Scientist: The target is the Fe3+ hydroxamate ABC transporter substrate-binding protein from Eubacteriales: MKQIYICNGCGKKINGKEQDFLHVQKEWGYFSSKDMELHEFYLCEECYDKLLSVLEIPVKIEEVTEV

The starting antibody Fv, numbered sequentially along each chain, is: VH: EVQLLESGGGVVQPGGSLRLSCAASGFILKDETMNWVRQAPGRGLEWVSAISGIRGLTYYADSVKGRFTISRDNSKNTLYLQMNSLRAEDTAVYYCAKSLYPLGGEITDESEEYWGQGTLVTVSS VL: DIVMTQSPLSLPVTPGEPASISCRSSQSDDGDLPSDLIDWYLQKPGQSPQLLIYLVDDRASGVPDRFSGSGSGTDFTLKISRVEAEDVGVYYCMQLHRGRETFGQGTRLEIK

Predicted complex (target, then binder):
Amino acid sequence: MKQIYICNGCGKKINGKEQDFLHVQKEWGYFSSKDMELHEFYLCEECYDKLLSVLEIPVKIEEVTEV
Amino acid sequence: EVQLLESGGGVVQPGGSLRLSCAASGFILKDETMNWVRQAPGRGLEWVSAISGIRGLTYYADSVKGRFTISRDNSKNTLYLQMNSLRAEDTAVYYCAKSLYPLGGEITDESEEYWGQGTLVTVSS
Amino acid sequence: DIVMTQSPLSLPVTPGEPASISCRSSQSDDGDLPSDLIDWYLQKPGQSPQLLIYLVDDRASGVPDRFSGSGSGTDFTLKISRVEAEDVGVYYCMQLHRGRETFGQGTRLEIK
Repeated sequence: MKQIYICNGCGKKINGKEQDFLHVQKEWGYFSSKDMELHEFYLCEECYDKLLSVLEIPVKIEEVTEV
Repeated sequence: EVQLLESGGGVVQPGGSLRLSCAASGFILKDETMNWVRQAPGRGLEWVSAISGIRGLTYYADSVKGRFTISRDNSKNTLYLQMNSLRAEDTAVYYCAKSLYPLGGEITDESEEYWGQGTLVTVSS
Repeated sequence: DIVMTQSPLSLPVTPGEPASISCRSSQSDDGDLPSDLIDWYLQKPGQSPQLLIYLVDDRASGVPDRFSGSGSGTDFTLKISRVEAEDVGVYYCMQLHRGRETFGQGTRLEIK
């Protein structure tokens, strides 16, 4: 069973069984010019980091513990 | 069964125009990336243009930019290449092709690439 | 703009022997990450091109396992473990970058 994706940011192959990645699905609503559209893309970790670097306010990062 | 059928090739003088067509069946054009690739006689493959997705994002090789226009008619499931200001170096067989690479980036067992048979364009005085 | 440089440009092979074709990308970019959008094509005499390998090393449907791809960064290789008469034709590498395709010059494989 394949879990292969292509990073939309850089074109690298992502093996979903071995690498974590960002998967975005966004359904835009009637307050947007994209109303009725579902947008979907994948970013490898490196391209996610590049995306973060252009944000005006840094993302909130919290350590998650599971006990 | 997926099929791509090019048409509209022919002989034209330098400075003239032609419109190529690529009729697609077995898939929906607007959901894919479609390419035009050409091959001059005795030469290698040269990518010409692409159109991708519902928004119809377009891309062109520098050698044709400003002279060629890729488009499609989704109601006819047909891809077009409008070629203006033709030059001798545009002489080639022109192929249309459906990219294997899915929009959105997920590779599946349905991910496949298809090519048409090509149509010949000759630019000669 | 990317240039894909293939070698050799002509490859005479004795049937049953291995063959190897190299492709180098000139991908010069300002901080772009390495890409795996590398494909290999075969164009048999009188035919349209057909995809052999995509994403560096994945075989397209129906392609025999004697064809294999490898490489990373800017250097990529197509190998045929045992050349058969039906393998005659011109082989192209291709890189997809920012919506643009760039083909190598082609390698003509011929039977000696």

Colleague: All structures and changes in binding here are predicted, not measured.

Scientist: What happens with H:Arg55 to Asn and L:Ser35 to Leu?

Colleague: The design comes out behind the start in the prediction. H:Arg55 forms a salt bridge with target Glu37, which neutral Asn cannot do, and L:Ser35 grazes target Cys10 and Gly11. No reliable pose emerges to show which replacement matters.

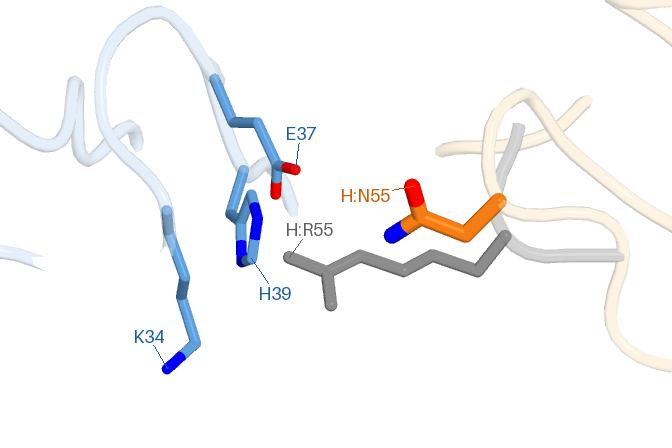
H:Arg55 to Asn near target Lys34, Glu37 and His39, with the old side chain gray, the new one orange and target residues blue. The close-ups each come from a single predicted structure, whose polar contacts are dashed; the description keeps to bonds found in a majority of the models.

Scientist: And H:Ile107 to Leu, in CDR-H3?

Colleague: The prediction is essentially unchanged. Leu loses Ile's packing against target Ile4 and Ile6 but keeps the backbone hydrogen bond to Ile4, which may matter more.

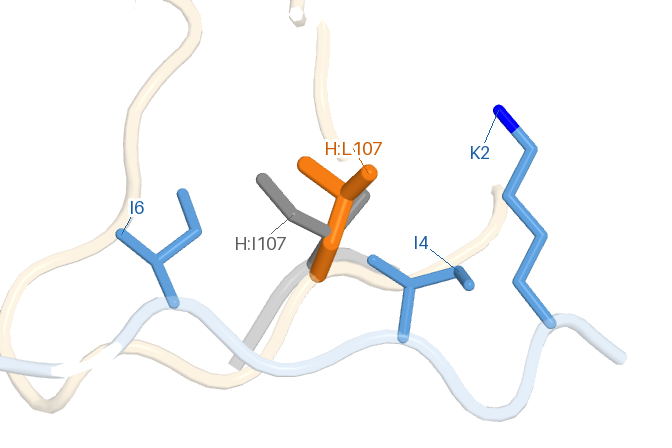
H:Ile107 to Leu beside target Lys2, Ile4 and Ile6.

Scientist: Suppose H:Ile107 to Leu comes with L:Asp32 to Glu and L:Asp58 to Glu.

Colleague: That is level with the start too. Here Leu packs against both target isoleucines. L:32 has no lasting contact either way, and L:Glu58 preserves the salt bridge to target Lys13, as expected when the charge is kept.

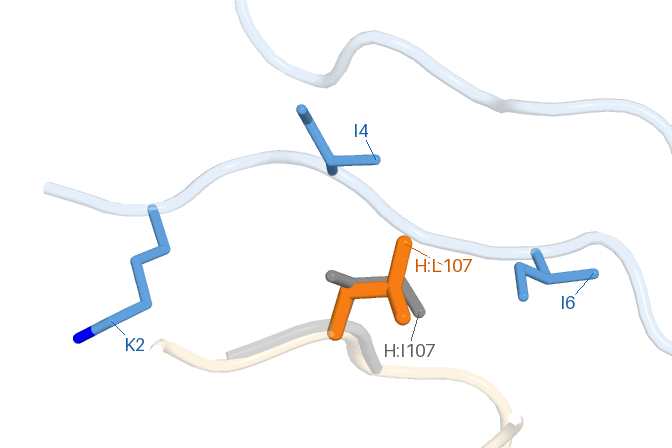
H:Ile107 to Leu with target Lys2, Ile4 and Ile6.

Scientist: What about H:Glu106 to Lys with L:Asp58 to Glu?

Colleague: The modelled interface improves, making this the current lead. Despite the reversed charge, H:106 still lies against target Tyr5 and Tyr42, presumably using its aliphatic stem. The longer L:Glu58 reaches target Ile4 while still pairing with Lys13. Either replacement could be responsible.

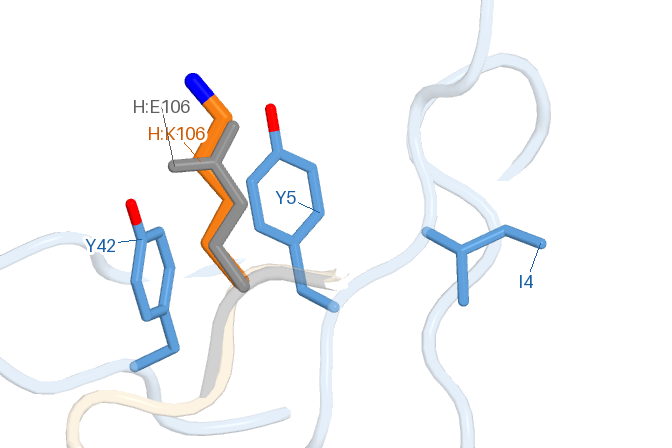
H:Glu106 to Lys near target Ile4, Tyr5 and Tyr42.

Scientist: How do L:Leu37 to Ile, L:Leu55 to Met and L:Glu58 to Phe fare?

Colleague: They come out far behind in the prediction, with no dependable pose. In the current lead, both leucines touch target Ile6 and L:Glu58 pairs with target Lys13. Reshaping that packing while removing the charge may be too much.

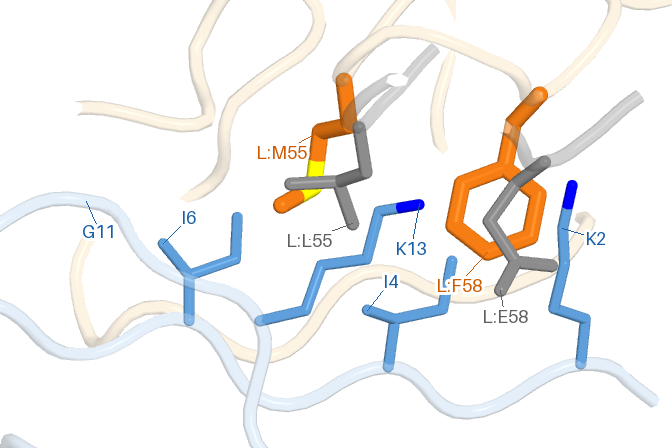
L:Leu55 to Met and L:Glu58 to Phe near target Ile4, Ile6 and Lys13.

Scientist: And H:Gly104 to Arg, H:Gly105 to Asp and L:Asp36 to Glu?

Colleague: The modelled interface deteriorates sharply, and the pose is uncertain. H:Gly105 makes a backbone hydrogen bond to target Ile6, as L:Asp36 does to target Gly11, while H:Gly104 skims target Glu40 and its neighbours. Two charged side chains in place of glycines might crowd the loop, though neither is isolated.

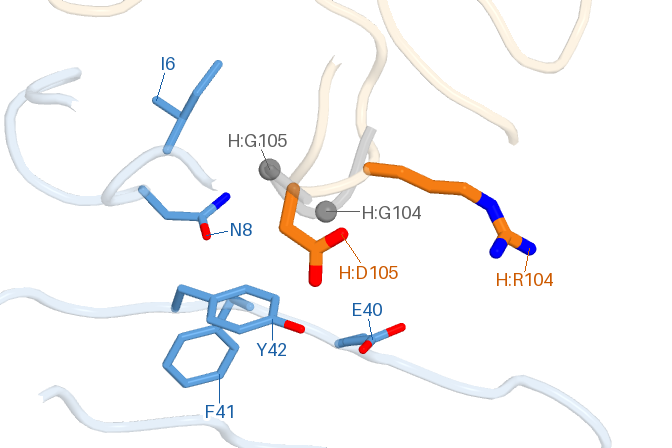
H:Gly105 to Asp and H:Gly104 to Arg near target Ile6, Asn8, Glu40 and Tyr42.

Scientist: What does H:Arg55 to Leu do alongside L:Pro34 to Tyr?

Colleague: The prediction hardly moves. The salt bridge to target Glu37 disappears, and Tyr only brushes target Cys10 and Lys12, as Pro does. That bridge therefore looks dispensable.

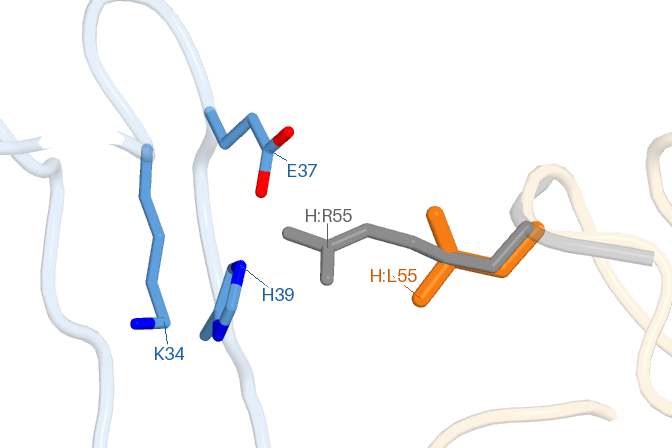
H:Arg55 to Leu near target Lys34, Glu37 and His39.

Scientist: How about H:Arg55 to Asn with H:Gly105 to Trp?

Colleague: This design falls behind in the prediction. Asn makes no stable contact. Trp keeps the backbone bond to target Ile6 and packs against it, but H:Lys106 shifts from target Tyr42 toward Gln3. Bulk may be displacing the loop, although Asn could also contribute.

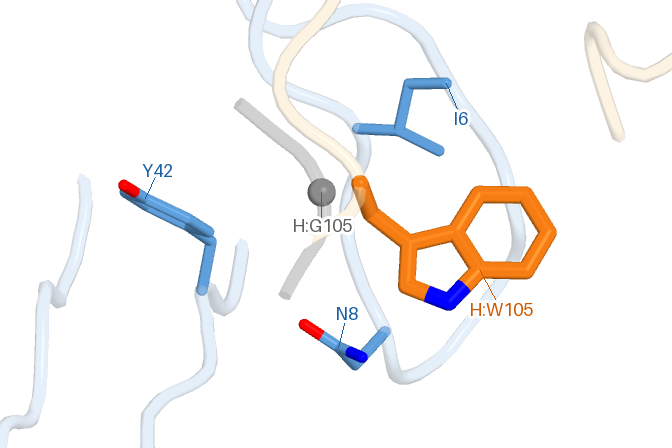
H:Gly105 to Trp beside target Ile6, Asn8 and Tyr42.

Scientist: And H:Gly104 to Asn alone?

Colleague: It comes out ahead in the prediction and becomes the current lead. Where Gly scarcely meets the target, Asn packs against target Glu40 and hydrogen bonds to it. Neighbouring H:Leu103 also gains a backbone bond to target Asn8. A compact amide probably suits this spot because it can donate to the carboxylate without much bulk.

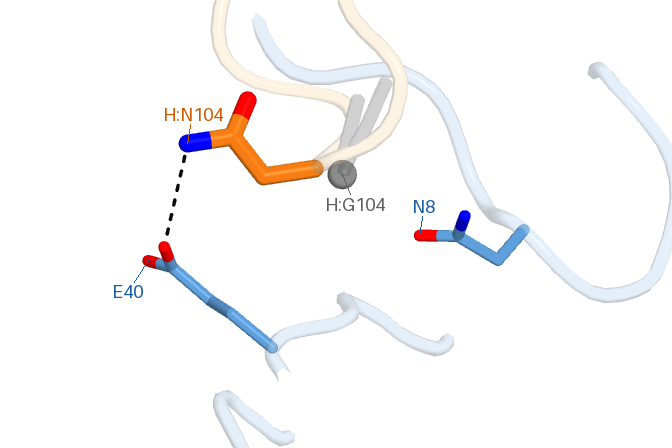
H:Gly104 to Asn with target Asn8 and Glu40.

Scientist: What comes of H:Gly105 to Leu, H:Lys106 to Gln and H:Asp109 to Ser?

Colleague: A large deterioration of the modelled interface, with no trustworthy pose. H:Asp109 only grazes target Lys2, whereas the other two bond to target Ile6 and cover its nearby tyrosines. Every design replacing H:Gly105 so far falls behind, suggesting a need for glycine, but each has other replacements too.

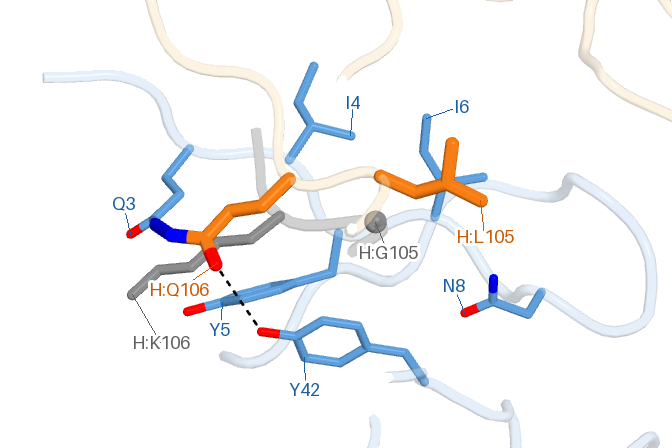
H:Gly105 to Leu and H:Lys106 to Gln near target Tyr5, Ile6 and Tyr42.

Scientist: Take H:Ile107 to Met, L:Leu55 to Trp and L:Glu58 to Gln.

Colleague: The prediction puts that far behind, without a settled pose. H:Ile107 and L:Leu55 both pack against target Ile6, where Trp may not fit, and Gln lacks the charge for the salt bridge to target Lys13. Their separate effects are unknown.

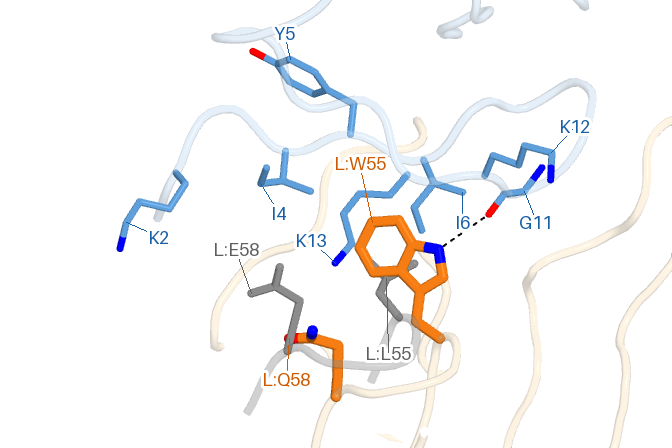
L:Leu55 to Trp and L:Glu58 to Gln near target Ile4, Ile6 and Lys13.

Scientist: What about just H:Ile107 to Trp?

Colleague: The modelled interface deteriorates. Trp keeps the backbone bond to target Ile4 but trades packing on Ile6 for Lys2, and L:Tyr54 loses its hydrogen bond to that lysine. Despite new contacts from nearby residues, the ring seems too large for a site that accepts Ile or Leu.

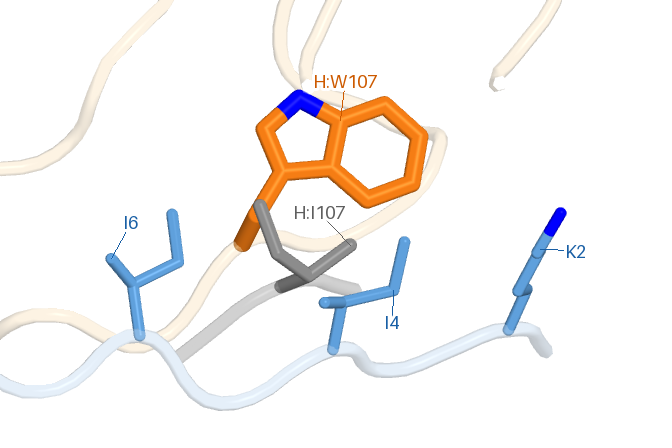
H:Ile107 to Trp beside target Lys2, Ile4 and Ile6.

Scientist: And L:Leu33 to Pro, in CDR-L1?

Colleague: It makes no appreciable difference to the prediction. Leu rests on target Cys10, Glu46 and Lys50, while Pro merely brushes Lys50. That packing apparently contributes little.

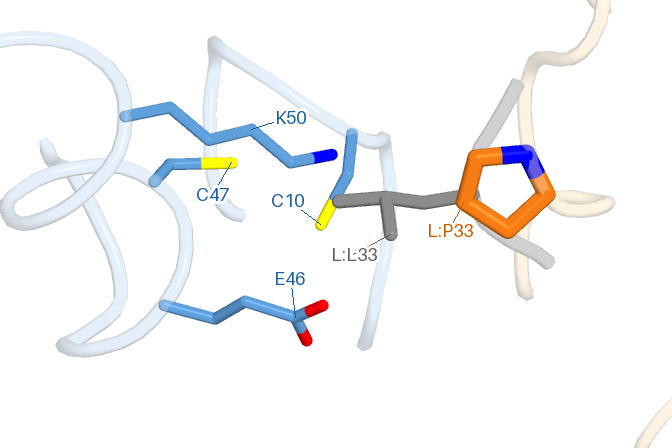
L:Leu33 to Pro near target Cys10, Glu46 and Lys50.

Scientist: How does H:Leu103 to Asn with L:Asp36 to Leu do?

Colleague: It lands far behind in the prediction. H:103 keeps its backbone bond to target Asn8, but H:Asn104 loses its bond to target Glu40. At L:36, the backbone bond moves from target Gly11 to Cys10, and the hydrogen bond to Lys13's backbone vanishes, as Leu has no polar side chain. Both losses could matter.

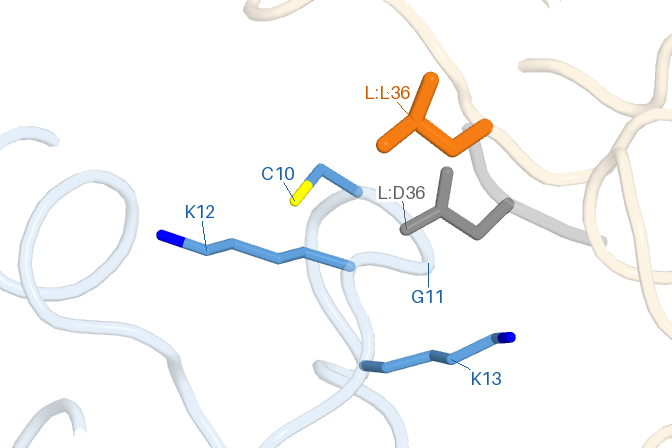
L:Asp36 to Leu with target Cys10, Gly11, Lys12 and Lys13.

Scientist: What of H:Lys106 to Leu, H:Ile107 to Leu and L:Pro34 to Val?

Colleague: The modelled interface improves, and this becomes the current lead. H:Leu106 adds target Gln3 to Tyr5 and Tyr42, whose rings plausibly suit a nonpolar partner. H:Leu107 adds target Lys2 to Ile4 and Ile6, and H:Asp109 bonds to that lysine's backbone. L:Val34, freed of proline's ring, makes a backbone hydrogen bond to target Lys12. H:Leu107 alone was neutral earlier, but the credit cannot be divided here.

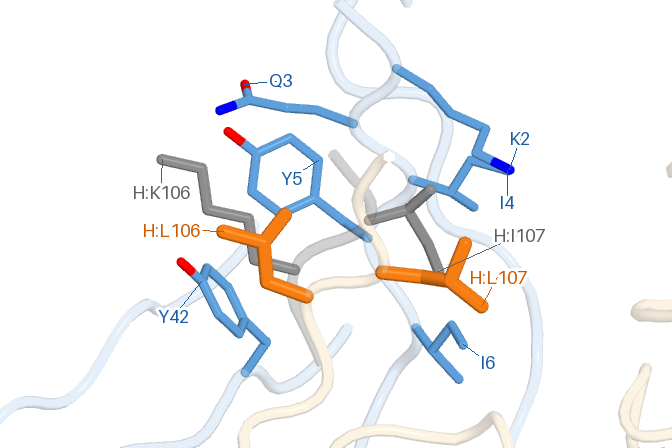
H:Ile107 to Leu and H:Lys106 to Leu with target Lys2, Gln3, Ile4, Tyr5, Ile6 and Tyr42.

Scientist: And L:Leu33 to Pro in this setting?

Colleague: The prediction stays level, so Leu remains. Its packing on target Cys10, Lys12 and Glu46 gives way to glancing contacts, again at no evident cost.

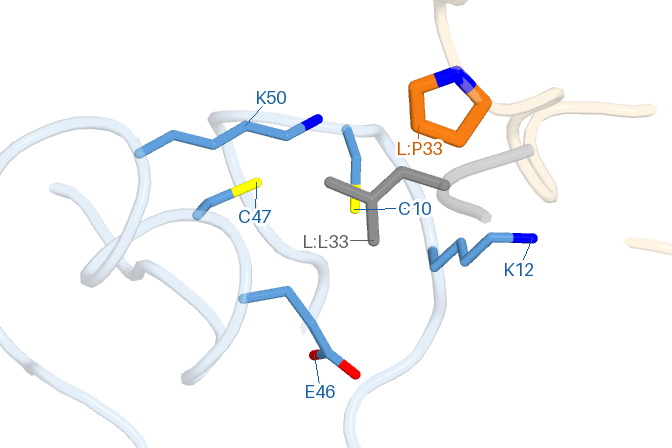
L:Leu33 to Pro near target Cys10, Lys12, Glu46 and Lys50.

Scientist: Which design is best overall?

Colleague: The one carrying H:Asn104, H:Leu106, H:Leu107, L:Val34 and L:Glu58. It comes out far ahead of the start in the prediction, with moderate confidence in its interface: VH: EVQLLESGGGVVQPGGSLRLSCAASGFILKDETMNWVRQAPGRGLEWVSAISGIRGLTYYADSVKGRFTISRDNSKNTLYLQMNSLRAEDTAVYYCAKSLYPLNGLLTDESEEYWGQGTLVTVSS VL: DIVMTQSPLSLPVTPGEPASISCRSSQSDDGDLVSDLIDWYLQKPGQSPQLLIYLVDERASGVPDRFSGSGSGTDFTLKISRVEAEDVGVYYCMQLHRGRETFGQGTRLEIK

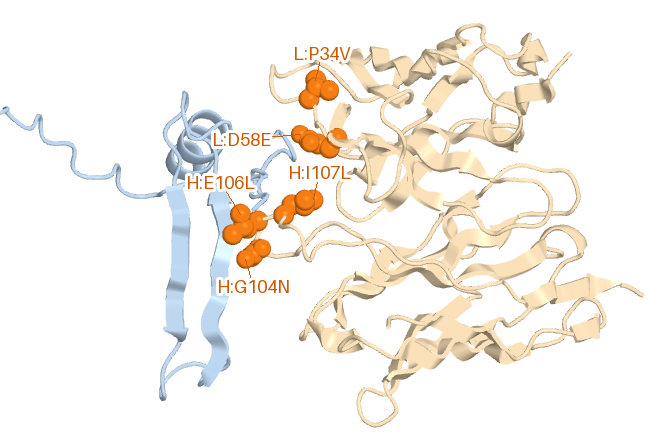
The final complex, with the target pale blue, the binder pale orange and side chains that differ from the start as orange spheres.

Scientist: So what does this target want from a binder?

Colleague: The predictions favor a CDR-H3 that follows the target's N-terminal stretch, with backbone bonds from H:103, H:105 and H:107 to target Asn8, Ile6 and Ile4. They favor glycine at H:105, a medium aliphatic side chain at H:107, probably Leu at H:106 against the target's tyrosines, and Asn at H:104 facing target Glu40, the only gain traced to a single replacement.

On the light chain, they favor L:Asp36 bonding to the target's backbone, L:Leu55 against target Ile6, and acids at L:57 and L:58 around target Lys13. L:33 and the salt bridge from H:55 seem to matter less. Trp at H:107 is disfavored. So, on evidence from combined replacements only, are side chains at H:105 and changes that disturb L:36, L:55 or the charge at L:58.